The target was a protein from Deinococcota containing a putative restriction endonuclease domain. Its binding site combined aromatic side chains on strands, exposed loop backbone and a helical stretch rich in charged residues.

Target sequence: MEKMLARKPLSLERYLEEEAESPVKREFYRGFPYAMAGASALHNRVALNIAARFLEAARPRGCRVYMSDMKLRIRDEAVYYPDVMVVCGEGPPHPYYEEAPCAVVEVLSPATEALDRREKRAMYLSLDSLQVYLLVDPERRRFTAYRLTPEGFVEEEGEEVDVPCLDLRLTLEDAFRL

The starting design, a helical minibinder of 74 residues: MTKQQEKDYRLVVGIGLTIKIAEKSTREEADKLINGEGMSREEIREKLPGITDEEYEEIEEFLKESKEIRKEFQ

Predicted structure:
């Protein structure tokens, strides 16, 4: 029984206190924590391949690359655990979370796809630091990216995506390498 | 709670219950639930025997919204 889904919203600071003691990871959306879905082997491998490619590019630039277990705090509104995120520059601001990624990757799963395409997208695209939000469909082997331009974010679909803060073009071969 | 907080609560409950059902389902069943025609109340009860009527409503509302979102991005 999950008593943590009470109808009373938590502050983000209270969520962080509870999360430090939680036996399971939970994301936080505007007052309400929820447990994360488990990942399939395919999901895990795709995330690992992308993180590894990002890390290779990030090292000479002094960027940090995280996967799965690092919190991304979005103001006082949300806390997520992105499958992969890249943060360049000074930091982190806190041992257990980052706030200013230049790239975020979510590998889609059936249960959470709608969240990734609507609520999480809105939150991630609100970040001043963000240059690209990448959605990877492991079943269809497809990228959907929201990439920053001078006129704002544009949606692109394809088999490759530019990650400007890493000066890197990520391909489907990179993501799905055995 | 405010009207917005109530909406946010219902979203979170819906996604959490849908994840629990999906984890107890075959891949075909989970895809049907989330991306297809859905599951009957009897099918949902088999996956979550203790589910309340209110929780059924939260799942149905979440899946309706999810279907609308998918239509927007097709």
């Amino acid at each position: 029984m999950e008593k943590m889904l009470a109808r009373k919203p938590l502050s983000l600071e209270r969520y962080l206190e509870e999360e430090a003691e939680s036996p399971v990871k939970r994301e936080f959306y505007r007052g309400f924590p929820y447990a994360m879905a488990g990942a399939s082997a395919l999901h895990n491998r795709v995330a690992l391949n992308i993180a590894a490619r990002f890390l290779e590019a990030a090292r000479p630039r002094g960027c940090r690359v995280y996967m799965s277990d690092m919190k991304l705090r979005i103001r006082d509104e949300a806390v997520y655990y992105p499958d992969v995120m890249v943060v360049c520059g000074e930091g982190p601001p806190h041992p257990y979370y980052e706030e200013a990624p230049c790239a975020v990757v979510e590998v889609l799963s059936p249960a959470t796809e709608a969240l990734d395409r609507r609520e999480k997208r809105a939150m991630y695209l609100s970040l001043d630091s963000l240059q690209v939000y990448l959605l990877v469909d492991p079943e269809r082997r497809r990228f959907t990216a929201y990439r920053l331009t001078p006129e704002g974010f544009v949606e692109e679909e394809g088999e490759e995506v530019d990650v400007p803060c890493l000066d890197l073009r990520l391909t489907l071969e990179d993501a799905f390498r055995l | 709670m405010t009207k917005q907080q109530e909406k946010d609560y219902r979203l979170v409950v819906g996604i959490g219950l849908t994840i629990k059902i999906a984890e107890k389902s075959t891949r075909e069943e989970a895809d049907k639930l989330i991306n297809g025609e859905g599951m009957s109340r009897e099918e949902i009860r088999e996956k979550l025997p203790g589910i309340t009527d209110e929780e059924y409503e939260e799942i149905e509302e979440f899946l309706k919204e999810s279907k609308e979102i998918r239509k927007e991005f097709q």

The binder's first helix lay against target Tyr29, Phe32 and Tyr34, its second near target Pro110, and its fourth against target Arg118 and Arg121. All structures and binding effects described here were computed, not measured. The starting design served as the first running best.

## Mutant 1: positions 6, 9 and 65

Modeling suggested that Glu6→Asp, Tyr9→Phe and Glu65→Asp together greatly loosened binding versus the running best. Originally, Glu6 and Glu65 formed salt bridges with target Arg7 and Arg118, respectively, while Tyr9 rested against target Leu5, Arg7 and Phe32. The mutant could not be placed reliably, leaving each swap's share unknown.

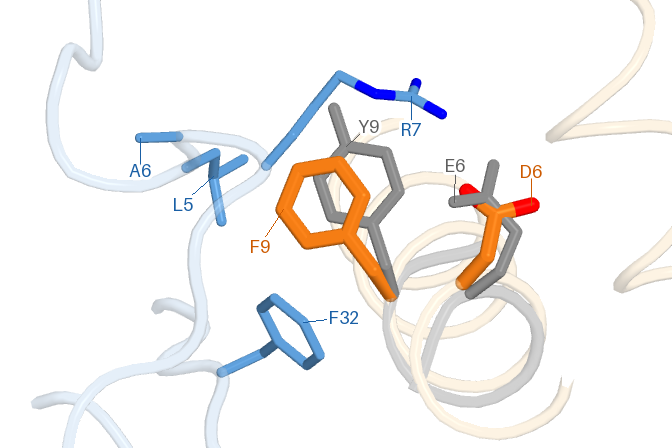
Tyr9→Phe and Glu6→Asp overlaid on the earlier pose, with old side chains gray, new ones orange, and target Leu5, Arg7 and Phe32 blue. Throughout, dashed lines are the polar contacts of just the one model drawn; the discussion ignores those that don't recur across predictions.

## Mutant 2: position 9

The binder bearing Tyr9→Phe alone was predicted to engage the target far less tightly than the running best. Phenylalanine keeps the ring but lacks the hydroxyl, so that group apparently mattered. No dependable pose emerged, and tyrosine's packing contacts did not explain why.

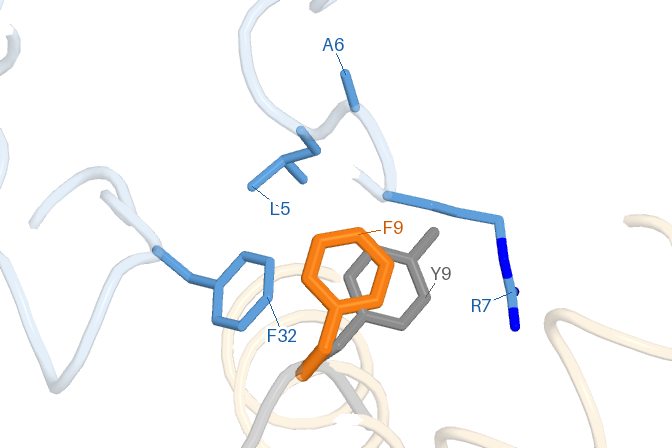
Tyr9→Phe overlaid on the earlier pose, beside target Leu5, Arg7 and Phe32.

## Mutant 3: position 23

Glu23→Asp in the binder left predicted binding about as it was. The shorter acid lost a hydrogen bond to the backbone of target Gly38 and only grazed that loop. The pose shifted, with gains and losses elsewhere that may have balanced. The swap was not kept.

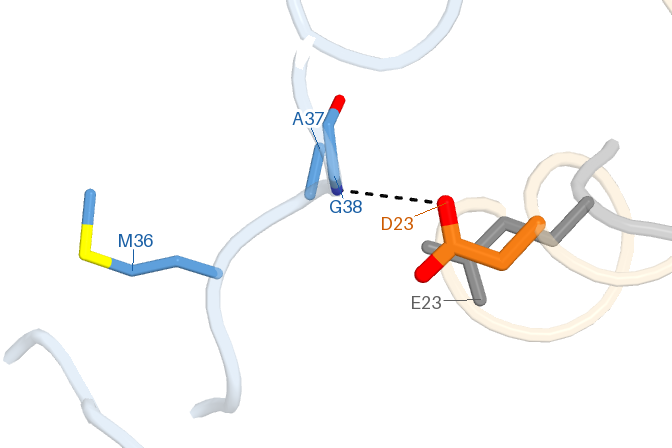
Glu23→Asp beside target Met36, Ala37 and Gly38.

## Mutant 4: positions 9, 12 and 27

Modeling indicated that Tyr9→Phe, Val12→Trp and Arg27→His greatly loosened binding. Val12 had nestled among target Tyr29, Phe32 and Tyr34, and Arg27 had paired with target Glu139. Tryptophan might have crowded the aromatic patch, but the pose was uncertain and Tyr9→Phe alone could account for the loss.

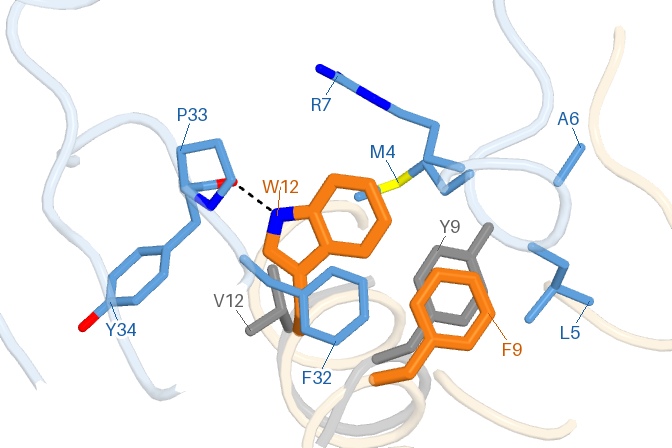
Val12→Trp and Tyr9→Phe near target Leu5, Arg7, Phe32 and Tyr34.

## Mutant 5: positions 11, 31 and 70

The binder bearing Leu11→His, Asp31→Glu and Arg70→Asp was predicted to engage the target more tightly, and became the running best. In helix 4, Arg70 had made no lasting contact, whereas Asp70 formed salt bridges with target Arg118 and Arg121, matching an acid to a basic patch. His11 preserved leucine's packing against target Tyr29 and added a hydrogen bond to target Glu119. Glu31, previously out of contact, approached the like-charged target Glu113. The first two effects looked favorable, but no swap was tested alone.

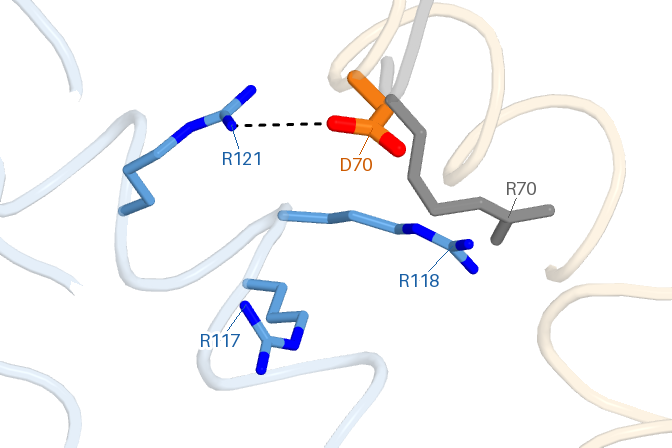
Arg70→Asp near target Arg117, Arg118 and Arg121, with the old binder overlaid on the new pose.

## Mutant 6: positions 6, 9 and 54

Glu6→Asp, Tyr9→Leu and Glu54→Asp sharply weakened predicted binding. In the running best, Glu6 had no stable partner, Tyr9 met target Arg7 and Phe32, and Glu54 touched target Met4. Losing tyrosine was again a plausible cause, though no reliable pose was available to check.

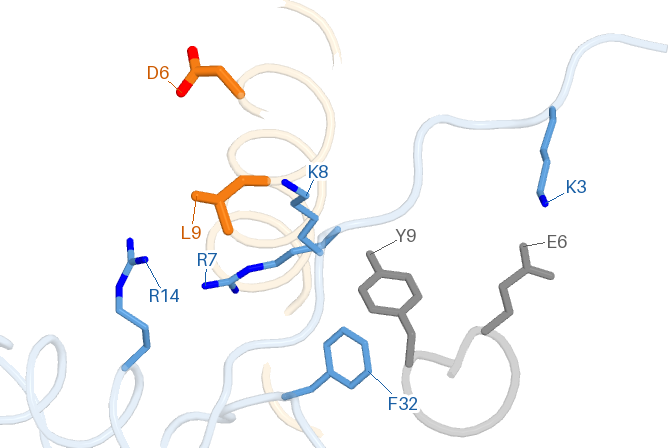
Tyr9→Leu and Glu6→Asp overlaid on the earlier pose, near target Arg7, Lys8 and Phe32.

## Mutant 7: positions 34, 66 and 73

The modeled complex suggested that Ile34→Val, Ser66→Ala and Phe73→Met loosened binding. Phe73 had covered a broad target patch including Leu125, Tyr146 and Phe153, whereas methionine only brushed part of it. Val34 gave up isoleucine's contacts with target Ala114 and Arg118, and Ala66 lost serine's hydrogen bond to target Glu119. Any of these could have contributed.

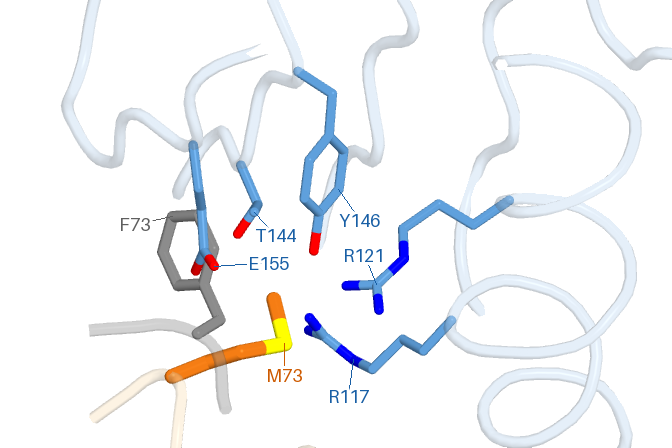
Phe73→Met near target Arg121, Tyr146 and Glu155, with the old binder overlaid on the new pose.

## Mutant 8: position 34

The binder bearing Ile34→Tyr was predicted to engage the target more tightly, and the swap was carried forward. This helix 2 residue retained its packing against target Ala114 and its backbone hydrogen bond to target Arg118, while adding a hydrogen bond to the backbone of target Ala111. Tyrosine's reach and polar tip probably suited that loop. Binder Arg27 also gained contacts with target Pro110 and Glu113.

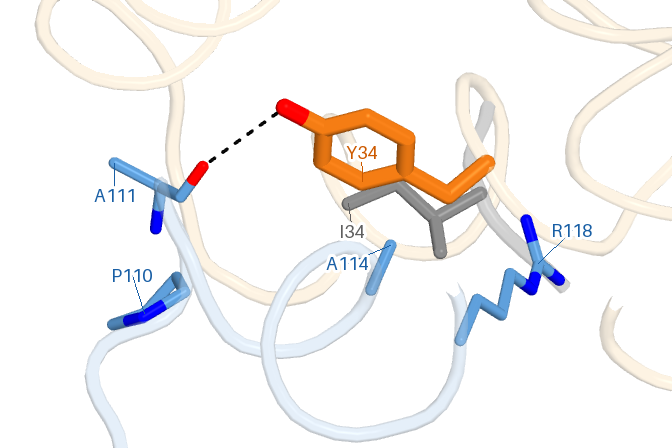
Ile34→Tyr among target Pro110, Ala111, Ala114 and Arg118.

## Mutant 9: positions 15, 22 and 27

Ile15→Val, Ala22→Met and Arg27→Pro greatly weakened computed binding. Val15 kept the same partners, and Met22 added target Pro110, but Pro27 lost arginine's contacts, including salt bridges to target Glu113, Asp137 and Glu139. Proline may have distorted helix 2, since binder Ala30, Tyr34 and Asn35 lost contacts too.

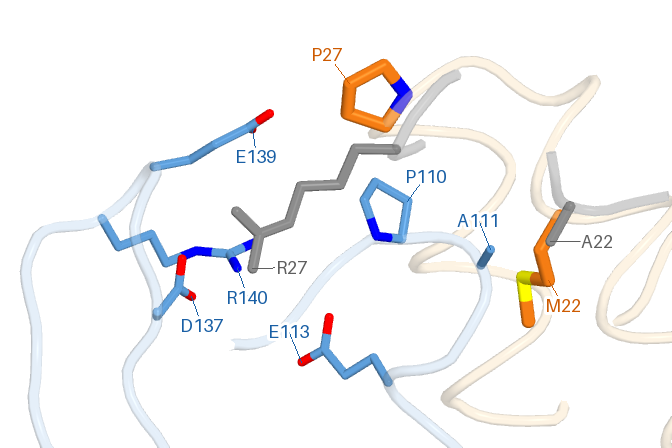
Arg27→Pro and Ala22→Met near target Pro110, Ala111, Glu113 and Glu139.

## Mutant 10: position 34

The modeled complex suggested that Tyr34→Arg greatly loosened binding versus the running best. Arginine gained a salt bridge with target Glu113 but lost the hydrogen bond to target Ala111, and binder Asn35 lost its bond to target Arg118. The charge pair was apparently a poor substitute for tyrosine's fit.

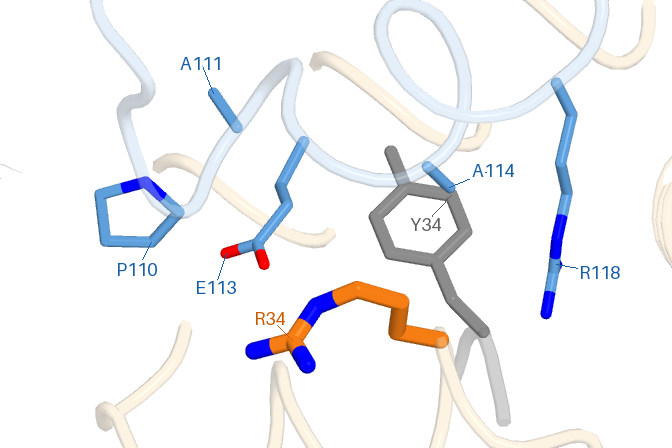
Tyr34→Arg beside target Ala111, Glu113, Ala114 and Arg118.

## Mutant 11: position 66

The binder bearing Ser66→Glu was predicted to engage the target less tightly. Serine, in helix 4, had hydrogen-bonded to target Glu119. Glutamate reached that residue's backbone but brought like charges together, and binder Asp70 lost a backbone hydrogen bond to target Arg121. Repulsion and added bulk were plausible causes.

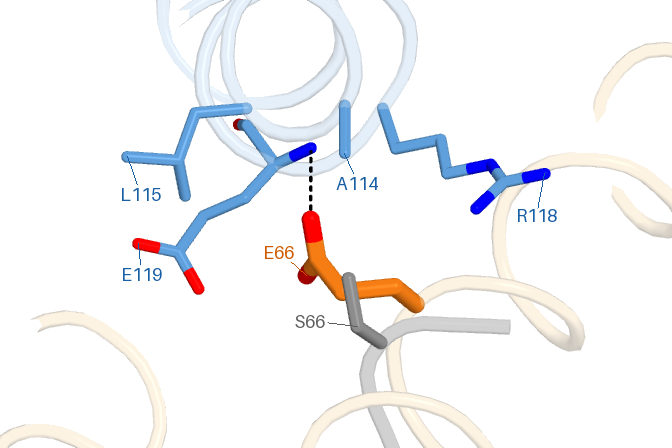
Ser66→Glu beside target Arg118 and Glu119.

## Mutant 12: positions 1, 9 and 54

Met1→Glu, Tyr9→Ile and Glu54→Lys sharply weakened predicted binding. Met1 had lain against target Ala6, Arg7, Pro9 and Phe32, where charged glutamate found no lasting hold. Ile9 kept target Phe32 but traded Leu5 and Arg7 for Met4. Position 54 stayed unengaged, so the damage probably arose near the binder's amino terminus.

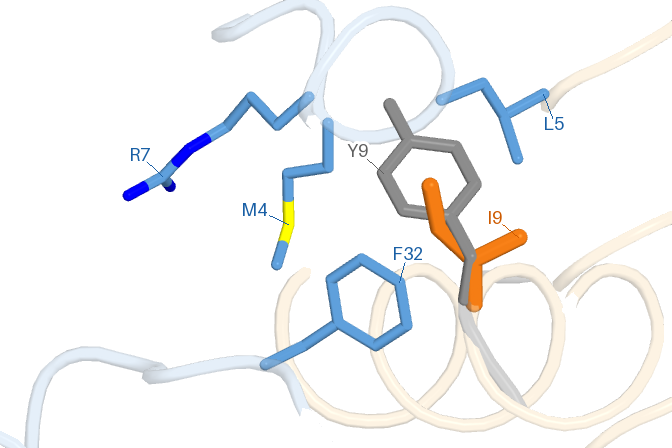
Tyr9→Ile near target Met4, Leu5, Arg7 and Phe32.

## Mutant 13: positions 35, 54 and 66

The modeled complex suggested that Asn35→Glu, Glu54→Met and Ser66→Glu loosened binding. Glu35 turned a hydrogen bond with target Arg118 into a salt bridge, and Met54 reached target Met4. Glu66 again sat near target Glu119, a liability that the new contacts apparently did not offset.

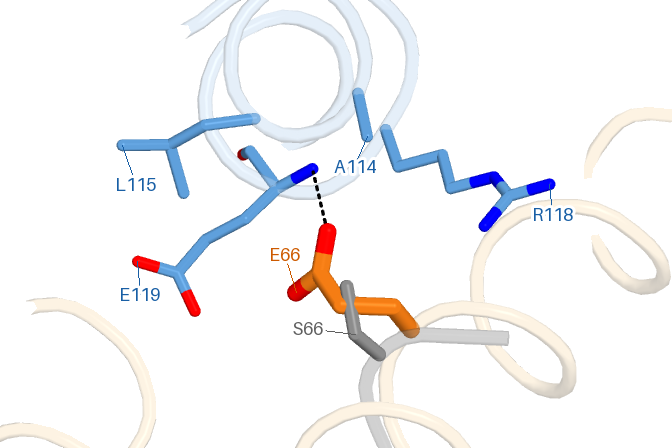
Ser66→Glu with target Ala114, Leu115, Arg118 and Glu119.

## Mutant 14: position 54

The binder bearing Glu54→Arg was predicted to engage the target about as tightly as the running best, which was retained. Neither side chain made a persistent target contact, probably explaining why charge reversal mattered so little.

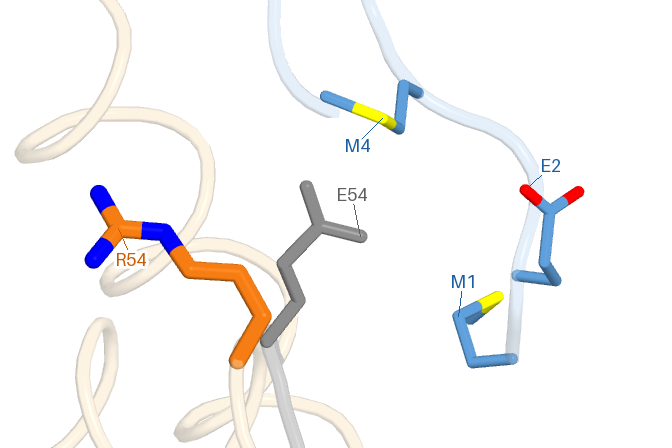
Glu54→Arg with target Met1, Glu2 and Met4.

## Mutant 15: positions 22, 27 and 70

Ala22→Phe, Arg27→Tyr and Asp70→Tyr greatly weakened computed binding. Phe22 and Tyr27 both lay against target Pro110, but arginine's salt bridges disappeared. Tyr70 touched target Glu113 instead of pairing with target Arg118 and Arg121, and binder Tyr34 lost its bond to target Ala111. Aromatic bulk seemingly could not replace these polar contacts.

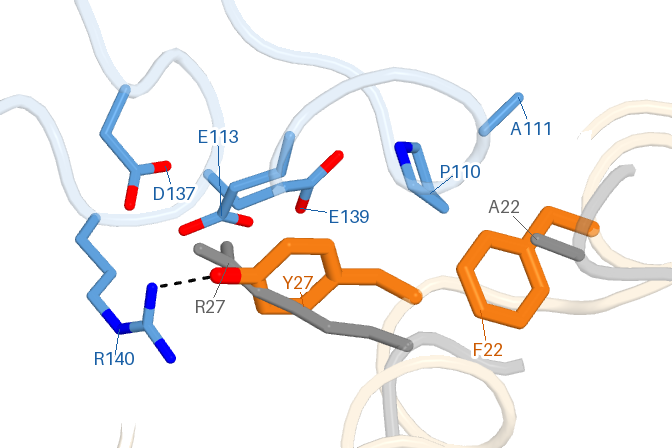
Arg27→Tyr and Ala22→Phe near target Pro110, Ala111 and Glu139.

## Mutant 16: positions 10, 34 and 73

Modeling suggested that Arg10→Phe, Tyr34→Val and Phe73→Tyr greatly loosened binding. Arg10 had lacked a regular partner. Valine could not supply tyrosine's hydroxyl, and an added hydroxyl at position 73 might have disturbed packing near target Leu125. Without a trustworthy pose, both ideas remained conjecture.

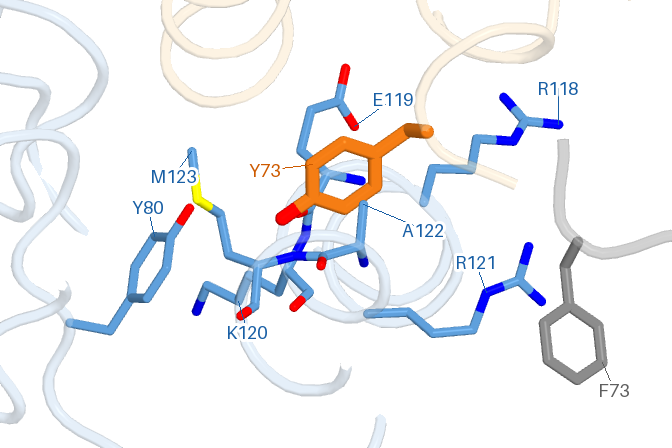
Phe73→Tyr overlaid on the earlier pose, near target Arg118, Arg121 and Ala122.

## Mutant 17: position 9

The binder bearing Tyr9→Met was predicted to engage the target less tightly. Methionine kept target Phe32 and reached target Met4 but let go of Leu5 and Arg7, and binder Met1 also lost target Arg7. Flexibility may have made it less costly than phenylalanine, though it still fell short of tyrosine.

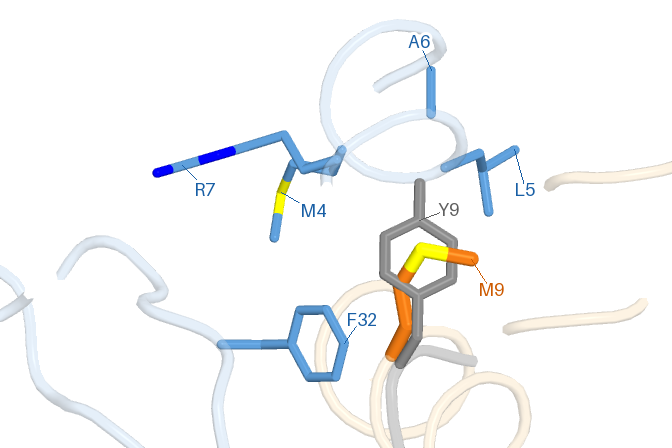
Tyr9→Met beside target Met4, Leu5, Arg7 and Phe32.

## Mutant 18: position 27

Arg27→Asp left predicted binding essentially unchanged and was not kept. Aspartate stayed against target Pro110 but lost the salt bridges to target Glu113, Asp137 and Glu139, and exchanged a like-charged neighbor, target Arg140, for another, Glu139. Those bridges apparently added little net benefit, making them an unlikely sole cause of the losses in mutants 9 and 15.

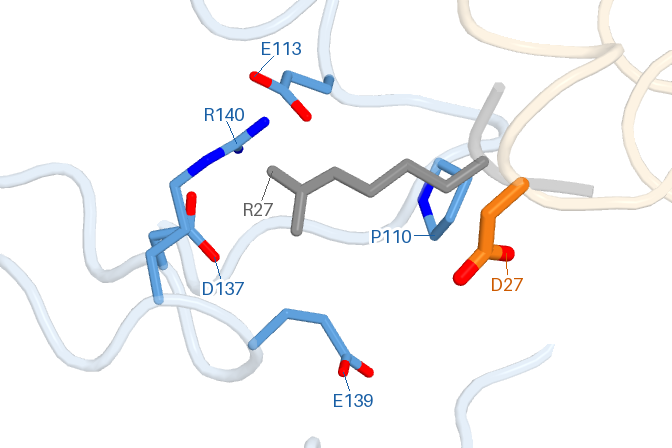
Arg27→Asp near target Pro110, Glu113, Asp137, Glu139 and Arg140.

## The overall best and what the target favored

Mutant 8 was the overall best, with predicted binding far stronger than the start's. It carried Leu11→His, Asp31→Glu, Ile34→Tyr and Arg70→Asp.

Final sequence: MTKQQEKDYRHVVGIGLTIKIAEKSTREEAEKLYNGEGMSREEIREKLPGITDEEYEEIEEFLKESKEIDKEFQ

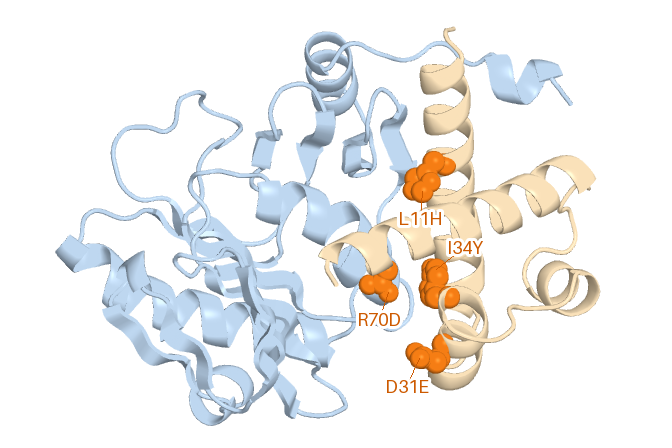
The final complex, with the target pale blue, the binder pale orange and side chains differing from the start as orange spheres.

The predictions most clearly favored tyrosine at binder position 9, against target Leu5, Arg7 and Phe32, and at binder position 34, within reach of the target's Ala111 backbone. They also preferred small, neutral Ser66 to an acid opposite target Glu119. Evidence from combined swaps supported an acid at position 70 facing target Arg118 and Arg121, a hydrogen-bonding histidine at 11, and nonpolar packing by binder Met1 and Phe73.

Binder positions 27 and 54 tolerated charge reversal, and position 23 a shorter acid. The predictions argued against replacing either tyrosine, even conservatively at position 9, and probably against proline in helix 2. They did not reward a new salt bridge gained at the expense of well-placed hydrogen bonds.